Interviewer: The target is a DM2 domain-containing protein from Magnetovibrio sp.: MTSEMEPVGDFTLQFEGLINSLNNIKSQITVLQQQIKNMERNAKKEYKTLKKEVDKNKNKGNKNPSGFAKPTKVTDDLCKFMNREEGSEIARTDVTKALIHYIESNNLQNSENKKIIMPDEKLKTLLGLDEKKEVTLTYFNLQKYMNKHFFTNKKPLETVVIE

The starting nanobody, numbered sequentially like the target, is: QLQLQESGPGLVKPSETLSLTCTVSGGSISAGFYAWGWIRQPPGKGLEWIGDILADGVAKYNPSLENRVTISVDTSKNQFSLKLSSVTAADTAVYYCARLDLAEAENGEYDVRGQGTLVTVSS

Here is the predicted structure of the unmutated complex.
């Protein structure tokens, strides 16, 4: 049925080989581009962290900014989540920003109501969520589950009972 | 279009307790990623941070005031309050309530502030 000649295979195979190599290189370039974008994001985060540490002395003239913006001792689990060394001090504002970023980057929002969070296993472990209890995690109650990670929080007066 | 309004006595006797309430309108005190703070400005001086509170009652205070200060929140009334005990003339200041956006603040700055209320401690 098909008549295939040896000479045609040599010439045609060279063109097909070059096209395949080009496609492979293009695929590799796409992967590298994504890796570079991820590295850029991580480098920007580290730069912001280091710049905040340097600016800490620069901002001493800004007398007693909000205590929740001041770095404080946190749990080692939170340090690991934030890609920081154990024993690091981290401000609640920085933790909040990182949590929001994590939730958005990993598509952990409910598709019908973006205020509802569908935590992955890493976030569940961080927040101490027990799967046996029916807890609807939201941006509104997220901070409550983070309180255990901040050692310097003072115990307030009892919260008022809502109705 | 959140608004904050301070209320309370404008005159307090020395050794008594200064008590102020901040009423939050145009938004919920229990919404999202906010802390609710008190700051003050004594005459001729810069702003001084007093303390902040989260909607669940977790608070942080300026160490220089923490033995005399209590901040509380009442989510059912959409209010938070300041009590500063054992006041002296040094506590005379304009007192502001304010909101901190935990997700957006870079240097602990407040994004919404009340108009302020003068409290005079008169001997």
């Amino acid at each position: 049925m098909t008549s295939e000649m040896e000479p045609v295979g040599d010439f045609t195979l060279q063109f097909e080989g070059l096209i395949n190599s080009l496609n492979n290189i293009k695929s590799q370039i796409t992967v590298l581009q994504q890796q570079i974008k991820n590295m850029e994001r991580n480098a920007k985060k580290e730069y912001k962290t280091l710049k905040k540490e340097v600016d800490k002395n620069k901002n001493k003239g800004n007398k007693n900014p909000s205590g929740f913006a001041k770095p404080t001792k946190v749990t080692d689990d939170l340090c690991k989540f934030m890609n920081r060394e154990e024993g690091s001090e981290i401000a609640r504002t920085d933790v909040t920003k990182a949590l929001i970023h994590y939730i958005e980057s990993n598509n952990l929002q409910n598709s019908e109501n973006k205020k509802i969070i569908m935590p992955d296993e890493k976030l569940k472990t961080l927040l101490g969520l027990d799967e046996k209890k029916e807890v609807t995690l939201t941006y509104f109650n997220l901070q409550k589950y983070m309180n255990k990670h901040f050692f310097t929080n003072k115990k307030p007066l009892e919260t008022v009972v809502i109705e | 279009q959140l608004q904050l309004q301070e209320s309370g006595p404008g005159l307090v006797k020395p050794s008594e307790t200064l008590s102020l309430t901040c009423t939050v309108s145009g938004g919920s005190i229990s919404a999202g990623f906010y802390a609710w703070g008190w700051i003050r400005q004594p005459p001729g001086k810069g702003l001084e941070w007093i303390g902040d509170i989260l909607a669940d009652g977790v608070a942080k205070y300026n160490p220089s005031l923490e033995n005399r200060v209590t901040i509380s929140v009442d989510t059912s009334k959409n209010q938070f309050s300041l009590k500063l005990s054992s006041v002296t003339a040094a506590d005379t200041a304009v007192y502001y309530c304010a909101r901190l956006d935990l997700a957006e603040a870079e240097n602990g700055e407040y994004d919404v502030r009340g108009q302020g209320t003068l409290v005079t401690v008169s001997s």

Designer: Every structure and outcome here is a computed prediction, not a measurement.

Interviewer: Does Ile53Leu + Leu54Ser + Gly57Ile + Leu102Ser in the nanobody compromise recognition of the target?

Designer: Yes, predicted recognition is severely compromised. In the parent sequence, Leu54 and Leu102 both rest against target Phe68. Serines probably remove that hydrophobic cover, but the design has no reliable pose to inspect.

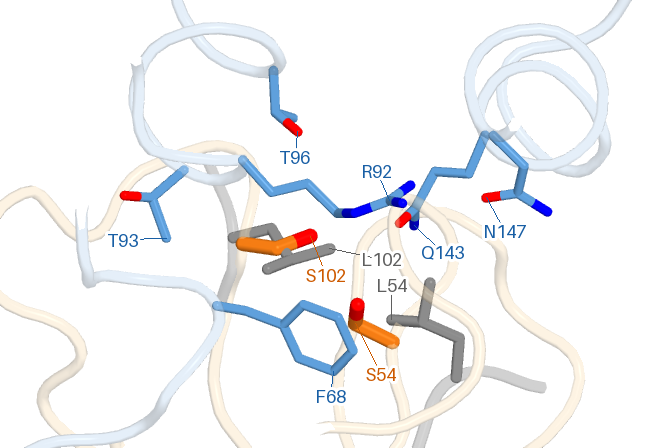
Leu102Ser and Leu54Ser overlaid on the parent pose near target Phe68, Arg92 and Thr96, with old side chains gray, new ones orange and target residues blue. These views use one predicted model apiece and draw its polar contacts as dashes; a bond that most other predictions lack is treated as absent in the text.

Interviewer: How would Ser30Ile + Leu54Ile + Tyr61Phe + Leu100Glu change the interaction?

Designer: It would be expected to weaken it. Ile30 gains packing against target Phe140, and Glu100 trades target Ser66 for a salt bridge to target Lys63. However, Ile54 loses target Arg92 and Phe61 loses target Lys154.

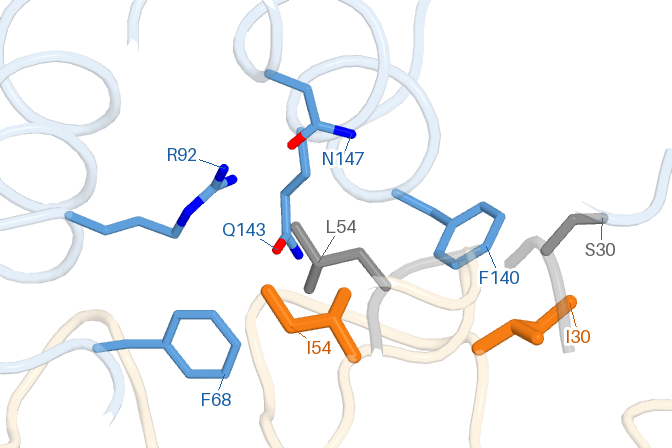
Leu54Ile and Ser30Ile near target Phe68, Arg92 and Phe140.

Interviewer: Is Glu106Asp harmful or helpful to the complex?

Designer: Neither; the prediction is roughly neutral. This CDR3 residue forms a salt bridge with target Lys97 either way, so the shorter acid seems sufficient. The parent sequence stays.

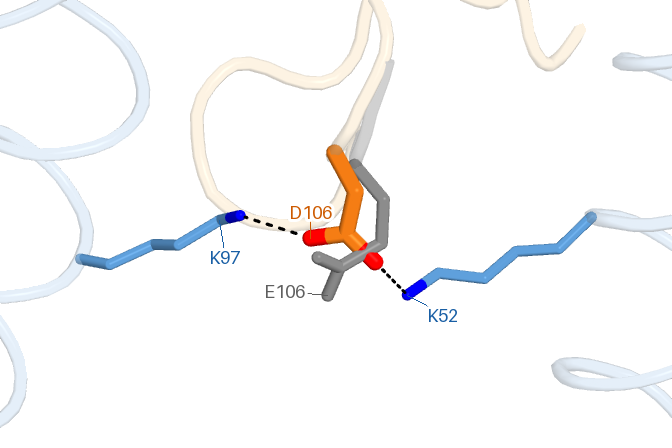
Glu106Asp near target Lys52 and Lys97, with the parent overlaid on the new pose.

Interviewer: Is the nanobody a worse binder after Phe33Leu + Leu54Val + Glu104Arg + Ala105Val?

Designer: Yes, it is predicted to bind worse. Phe33 in CDR1 contacts target Thr96, Ile100, Tyr139, Leu142 and Gln143, of which leucine keeps only Tyr139. Val54 loses target Arg92. New hydrogen bonds to target Asn153 apparently don't compensate.

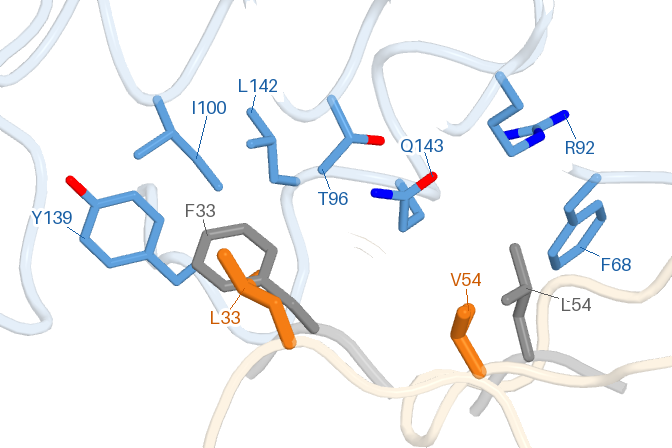
Phe33Leu and Leu54Val near target Phe68, Arg92, Ile100 and Tyr139.

Interviewer: Does binding rise after Glu104Arg alone?

Designer: No, predicted binding stays flat, and the replacement isn't kept. Either side chain only grazes target Lys97, which may explain why reversing the charge matters so little.

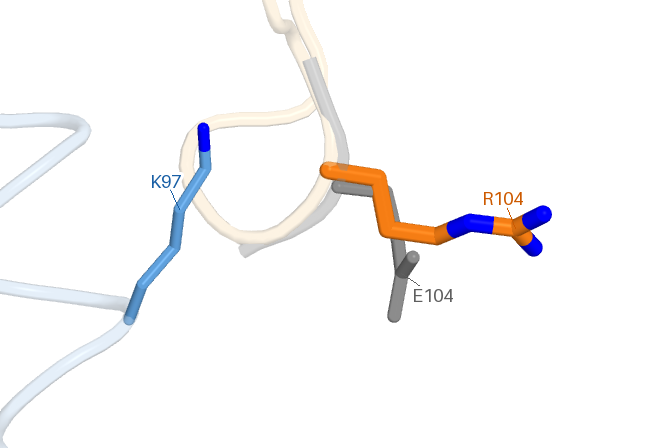
Glu104Arg beside target Lys97.

Interviewer: Does Ala59Tyr compromise recognition?

Designer: No, modelled recognition improves, and this becomes the parent sequence. In CDR2, alanine skims target Phe68, and tyrosine adds only a light touch on target Asn153. The benefit may be indirect: binder Gly108 and Tyr110 now engage target Ser66, and framework Leu47 reaches target Asn62.

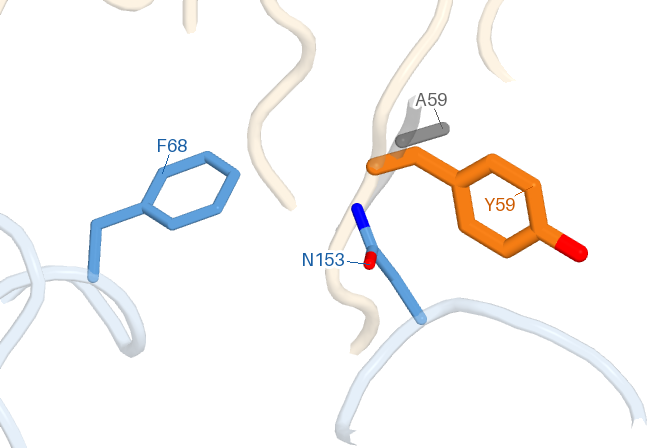
Ala59Tyr near target Phe68 and Asn153.

Interviewer: How would Ala35Val + Leu54Ile change the interaction?

Designer: It would weaken it, by prediction. Both positions still touch target Phe68, but binder Leu102 loses that ring, and binder Leu100 and Gly108 lose target Ser66. The beta-branched side chains may disturb how CDR3 settles nearby.

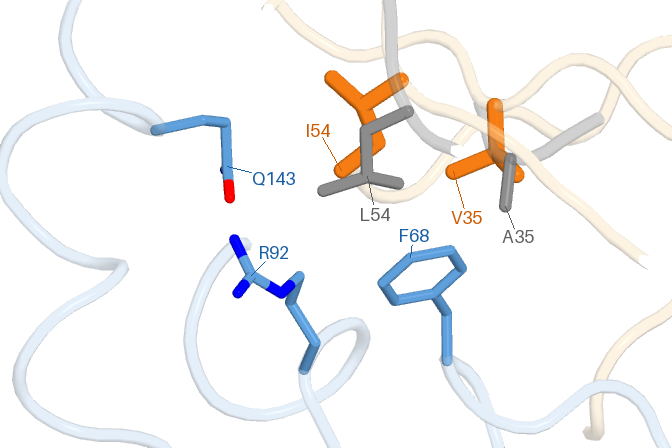
Leu54Ile and Ala35Val near target Phe68, Arg92 and Gln143.

Interviewer: Is Gly32Phe + Phe33Met + Leu54Tyr + Val58Leu harmful or helpful?

Designer: Very harmful in the prediction, with no dependable pose. Leu54 and Val58 already fit against target Phe68, and Gly32 lies by target Tyr139. Larger residues might crowd these surfaces, though no single replacement can be blamed.

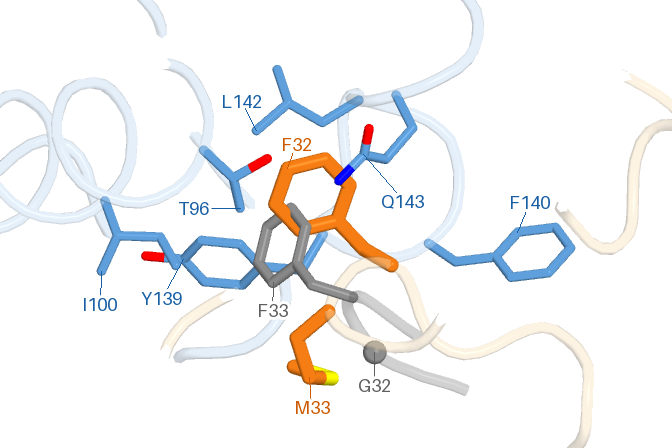
Gly32Phe and Phe33Met overlaid on the parent pose near target Ile100, Tyr139 and Gln143.

Interviewer: Is it a worse binder after Ala31Ser + Phe33Leu + Lys60Val + Ala105Ser?

Designer: No, it is predicted to bind better, and all four carry forward. Ser31 gains contact with target Phe140. Val60 keeps lysine's packing against target Gly67 and Phe68, without its hydrogen bond. Leu33 covers less than phenylalanine, and Ser105 loses a backbone bond to target Lys97, so the contacts don't readily explain the gain.

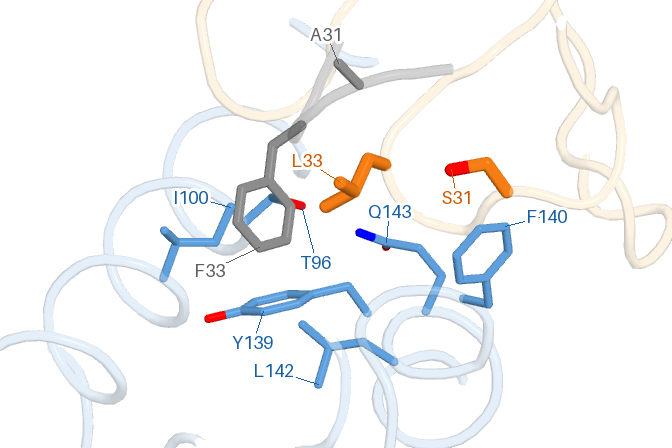
Phe33Leu and Ala31Ser near target Ile100, Tyr139 and Phe140.

Interviewer: Does binding rise after Ala35Leu + Gly57Asp?

Designer: No, computed binding falls sharply. Gly57's backbone bond to target Lys155 gives way to contacts with target Lys144 and Asn147. Leu35 still meets target Phe68, but the pose shifts, and binder Asp56 loses its bond to target Asn147. Either position may lack room.

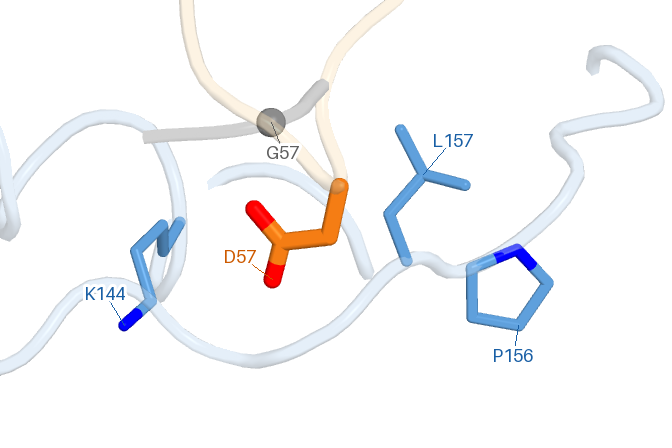
Gly57Asp near target Lys144, Pro156 and Leu157, with the parent overlaid on the new pose.

Interviewer: Does Leu54Gln compromise recognition?

Designer: Yes, predicted recognition suffers. Glutamine keeps contact with target Phe68 and Arg92 and even hydrogen-bonds to the arginine. That probably fails to repay the cost of burying a polar amide where leucine sat.

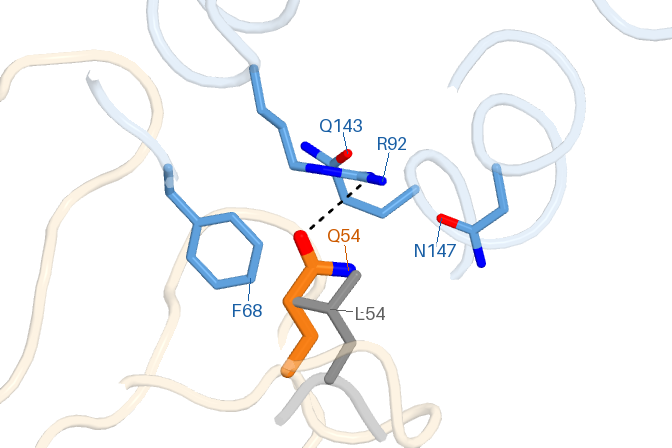
Leu54Gln near target Phe68 and Arg92.

Interviewer: How would Ala35Val + Asp52Val + Asp56Gln + Tyr61Glu change the interaction?

Designer: It would be expected to weaken it greatly, leaving no trustworthy pose. In the parent sequence, Asp52 hydrogen-bonds to target Ser66, and Asp56 to target Asn147. Valine's side chain cannot make the first bond, and glutamine may misplace the second.

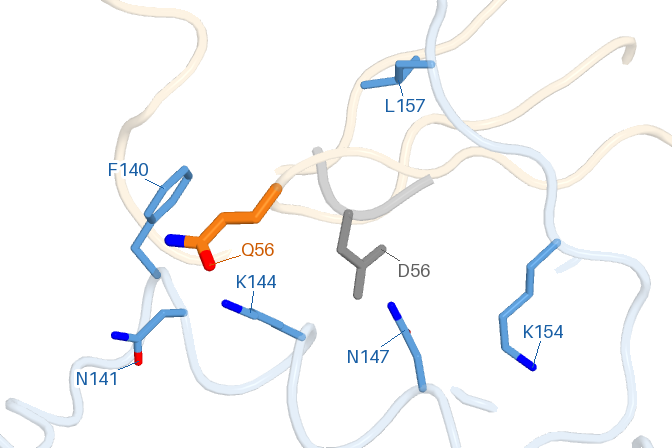
Asp56Gln near target Lys144, Asn147 and Lys154.

Interviewer: Is Leu102Gln + Ala103Glu harmful or helpful?

Designer: Harmful, as modelled. Gln102 stays against target Phe68 and adds a hydrogen bond to target Thr96. Glu103 meets target Ile100 but sits near the binder's own Glu104, possibly repelling it. The pose moves, breaking bonds to target Gln143 and Asn147.

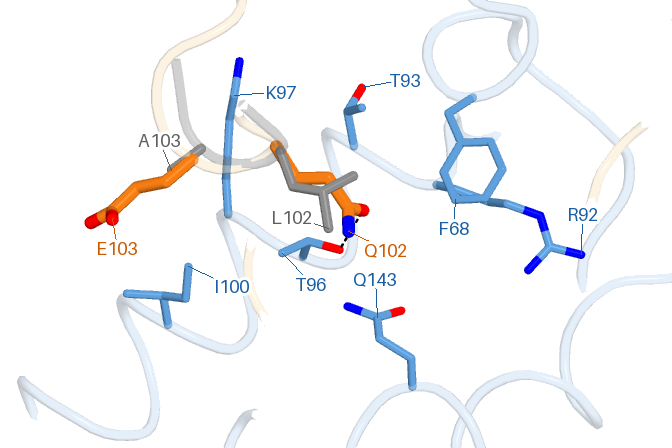
Leu102Gln and Ala103Glu near target Phe68, Thr96 and Ile100, with the parent overlaid on the new pose.

Interviewer: Is it a worse binder after Ala35Trp + Ala55Leu?

Designer: Yes, it is predicted to bind far worse, and no convincing pose emerges. Ala55 has no stable target contact, while Ala35 sits directly against target Phe68, where tryptophan is probably too large.

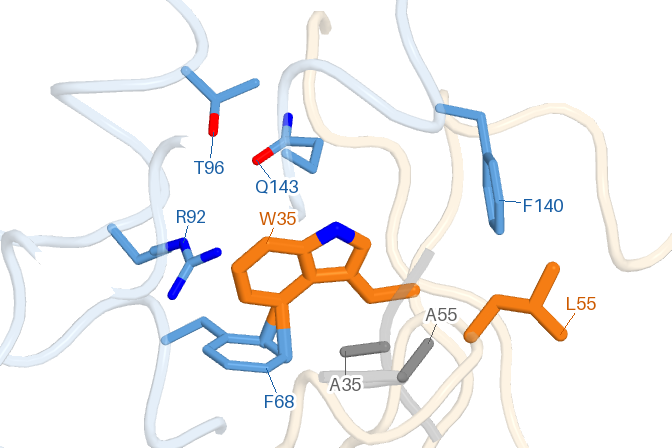
Ala35Trp and Ala55Leu near target Phe68, Arg92 and Phe140.

Interviewer: Does binding rise after Glu104Arg + Tyr110His?

Designer: Yes, predicted binding rises, and both join the parent sequence. Position 104 has no lasting target contact either way, and His110 touches target Ser66 less than tyrosine does, so the contacts leave this unexplained. Glu104Arg alone is neutral, but in a different parent sequence, so histidine can't take sure credit.

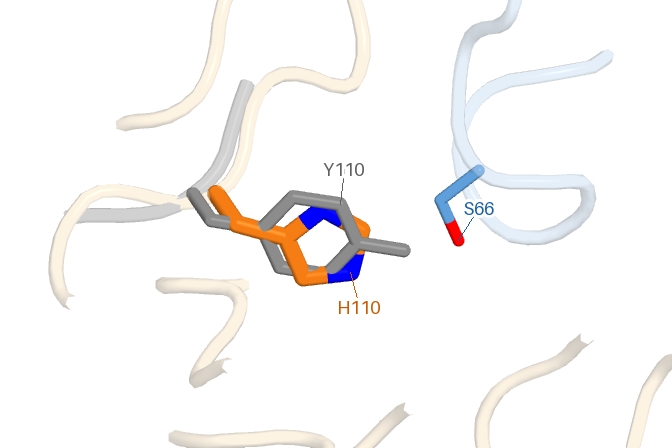
Tyr110His beside target Ser66.

Interviewer: Does Gly32Asp + Tyr59Thr + Val60Asp + Asn107Gly compromise recognition?

Designer: Yes, modelled recognition is compromised, although both aspartates add hydrogen bonds to the target backbone. In this parent sequence, Tyr59 lies along target Asn153, Lys154 and Lys155, with a backbone bond to the asparagine. Threonine gives that up, and Gly107 loses a bond to target Asn62. Those losses may outweigh the gains.

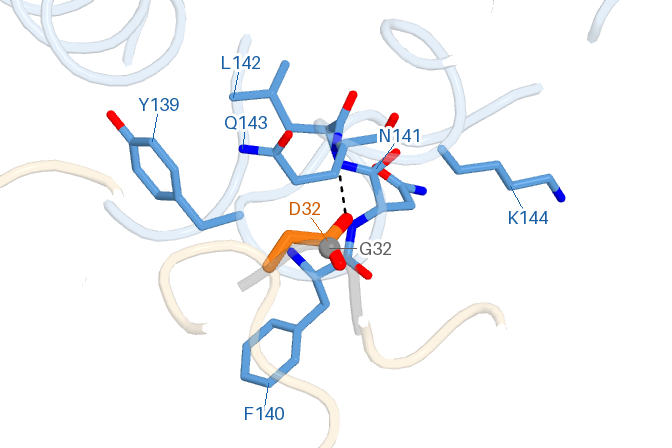
Gly32Asp near target Tyr139, Phe140, Asn141 and Gln143.

Interviewer: How would Glu106Tyr + Gly108Gln change the interaction?

Designer: It would weaken the predicted interaction. Position 106 remains peripheral, near target Lys97. Gln108 bonds to target Phe68's backbone but gives up glycine's backbone bond to target Ser66. Binder Trp49 and Asp52 also lose contacts along that stretch, suggesting the added bulk displaces it.

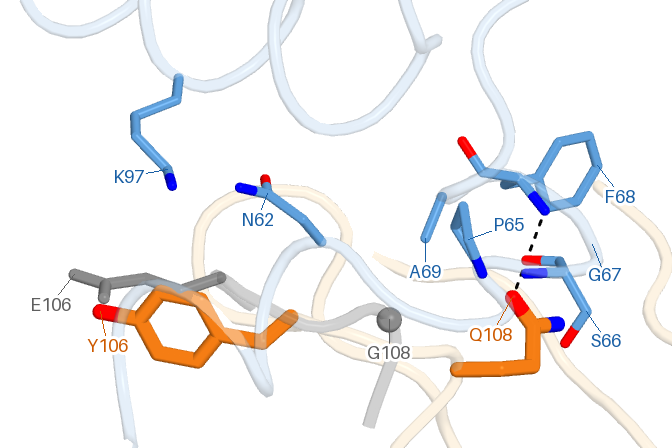
Gly108Gln and Glu106Tyr near target Ser66, Phe68 and Lys97.

Interviewer: Which design is best overall?

Designer: The one carrying Ala31Ser + Phe33Leu + Ala59Tyr + Lys60Val + Glu104Arg + Ala105Ser + Tyr110His, predicted to bind far better than the start, with a confidently modelled interface: QLQLQESGPGLVKPSETLSLTCTVSGGSISSGLYAWGWIRQPPGKGLEWIGDILADGVYVYNPSLENRVTISVDTSKNQFSLKLSSVTAADTAVYYCARLDLARSENGEHDVRGQGTLVTVSS

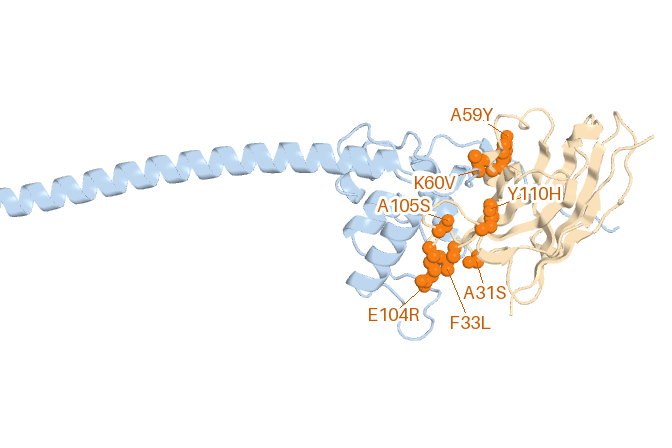
The final complex, with the target pale blue, the binder pale orange and side chains that differ from the start as orange spheres.

Interviewer: What does this target want from a binder?

Designer: The predictions favor a snug hydrophobic cradle for target Phe68, made of binder Ala35, Leu54, Val58, Val60, Leu100 and Leu102. Leucine at 54 has the most direct support, while the case for keeping 35 small rests on combined replacements.

Around that, they favor tyrosine at 59 and glycine at 57, pairing backbones with target Asn153 and Lys155. Binder Trp49, Asp52 and Gly108 hold the stretch around target Ser66, and binder Asp56 bonds to target Asn147. In CDR1, Ser31, Gly32 and Leu33 meet the patch around target Tyr139 and Phe140.

They disfavor designs that enlarge 35, put polar residues at 54 or 102, or add side chains to the contacting glycines. Extra hydrogen bonds repeatedly accompany weaker predicted binding, so preserving the fit appears to matter more than adding them.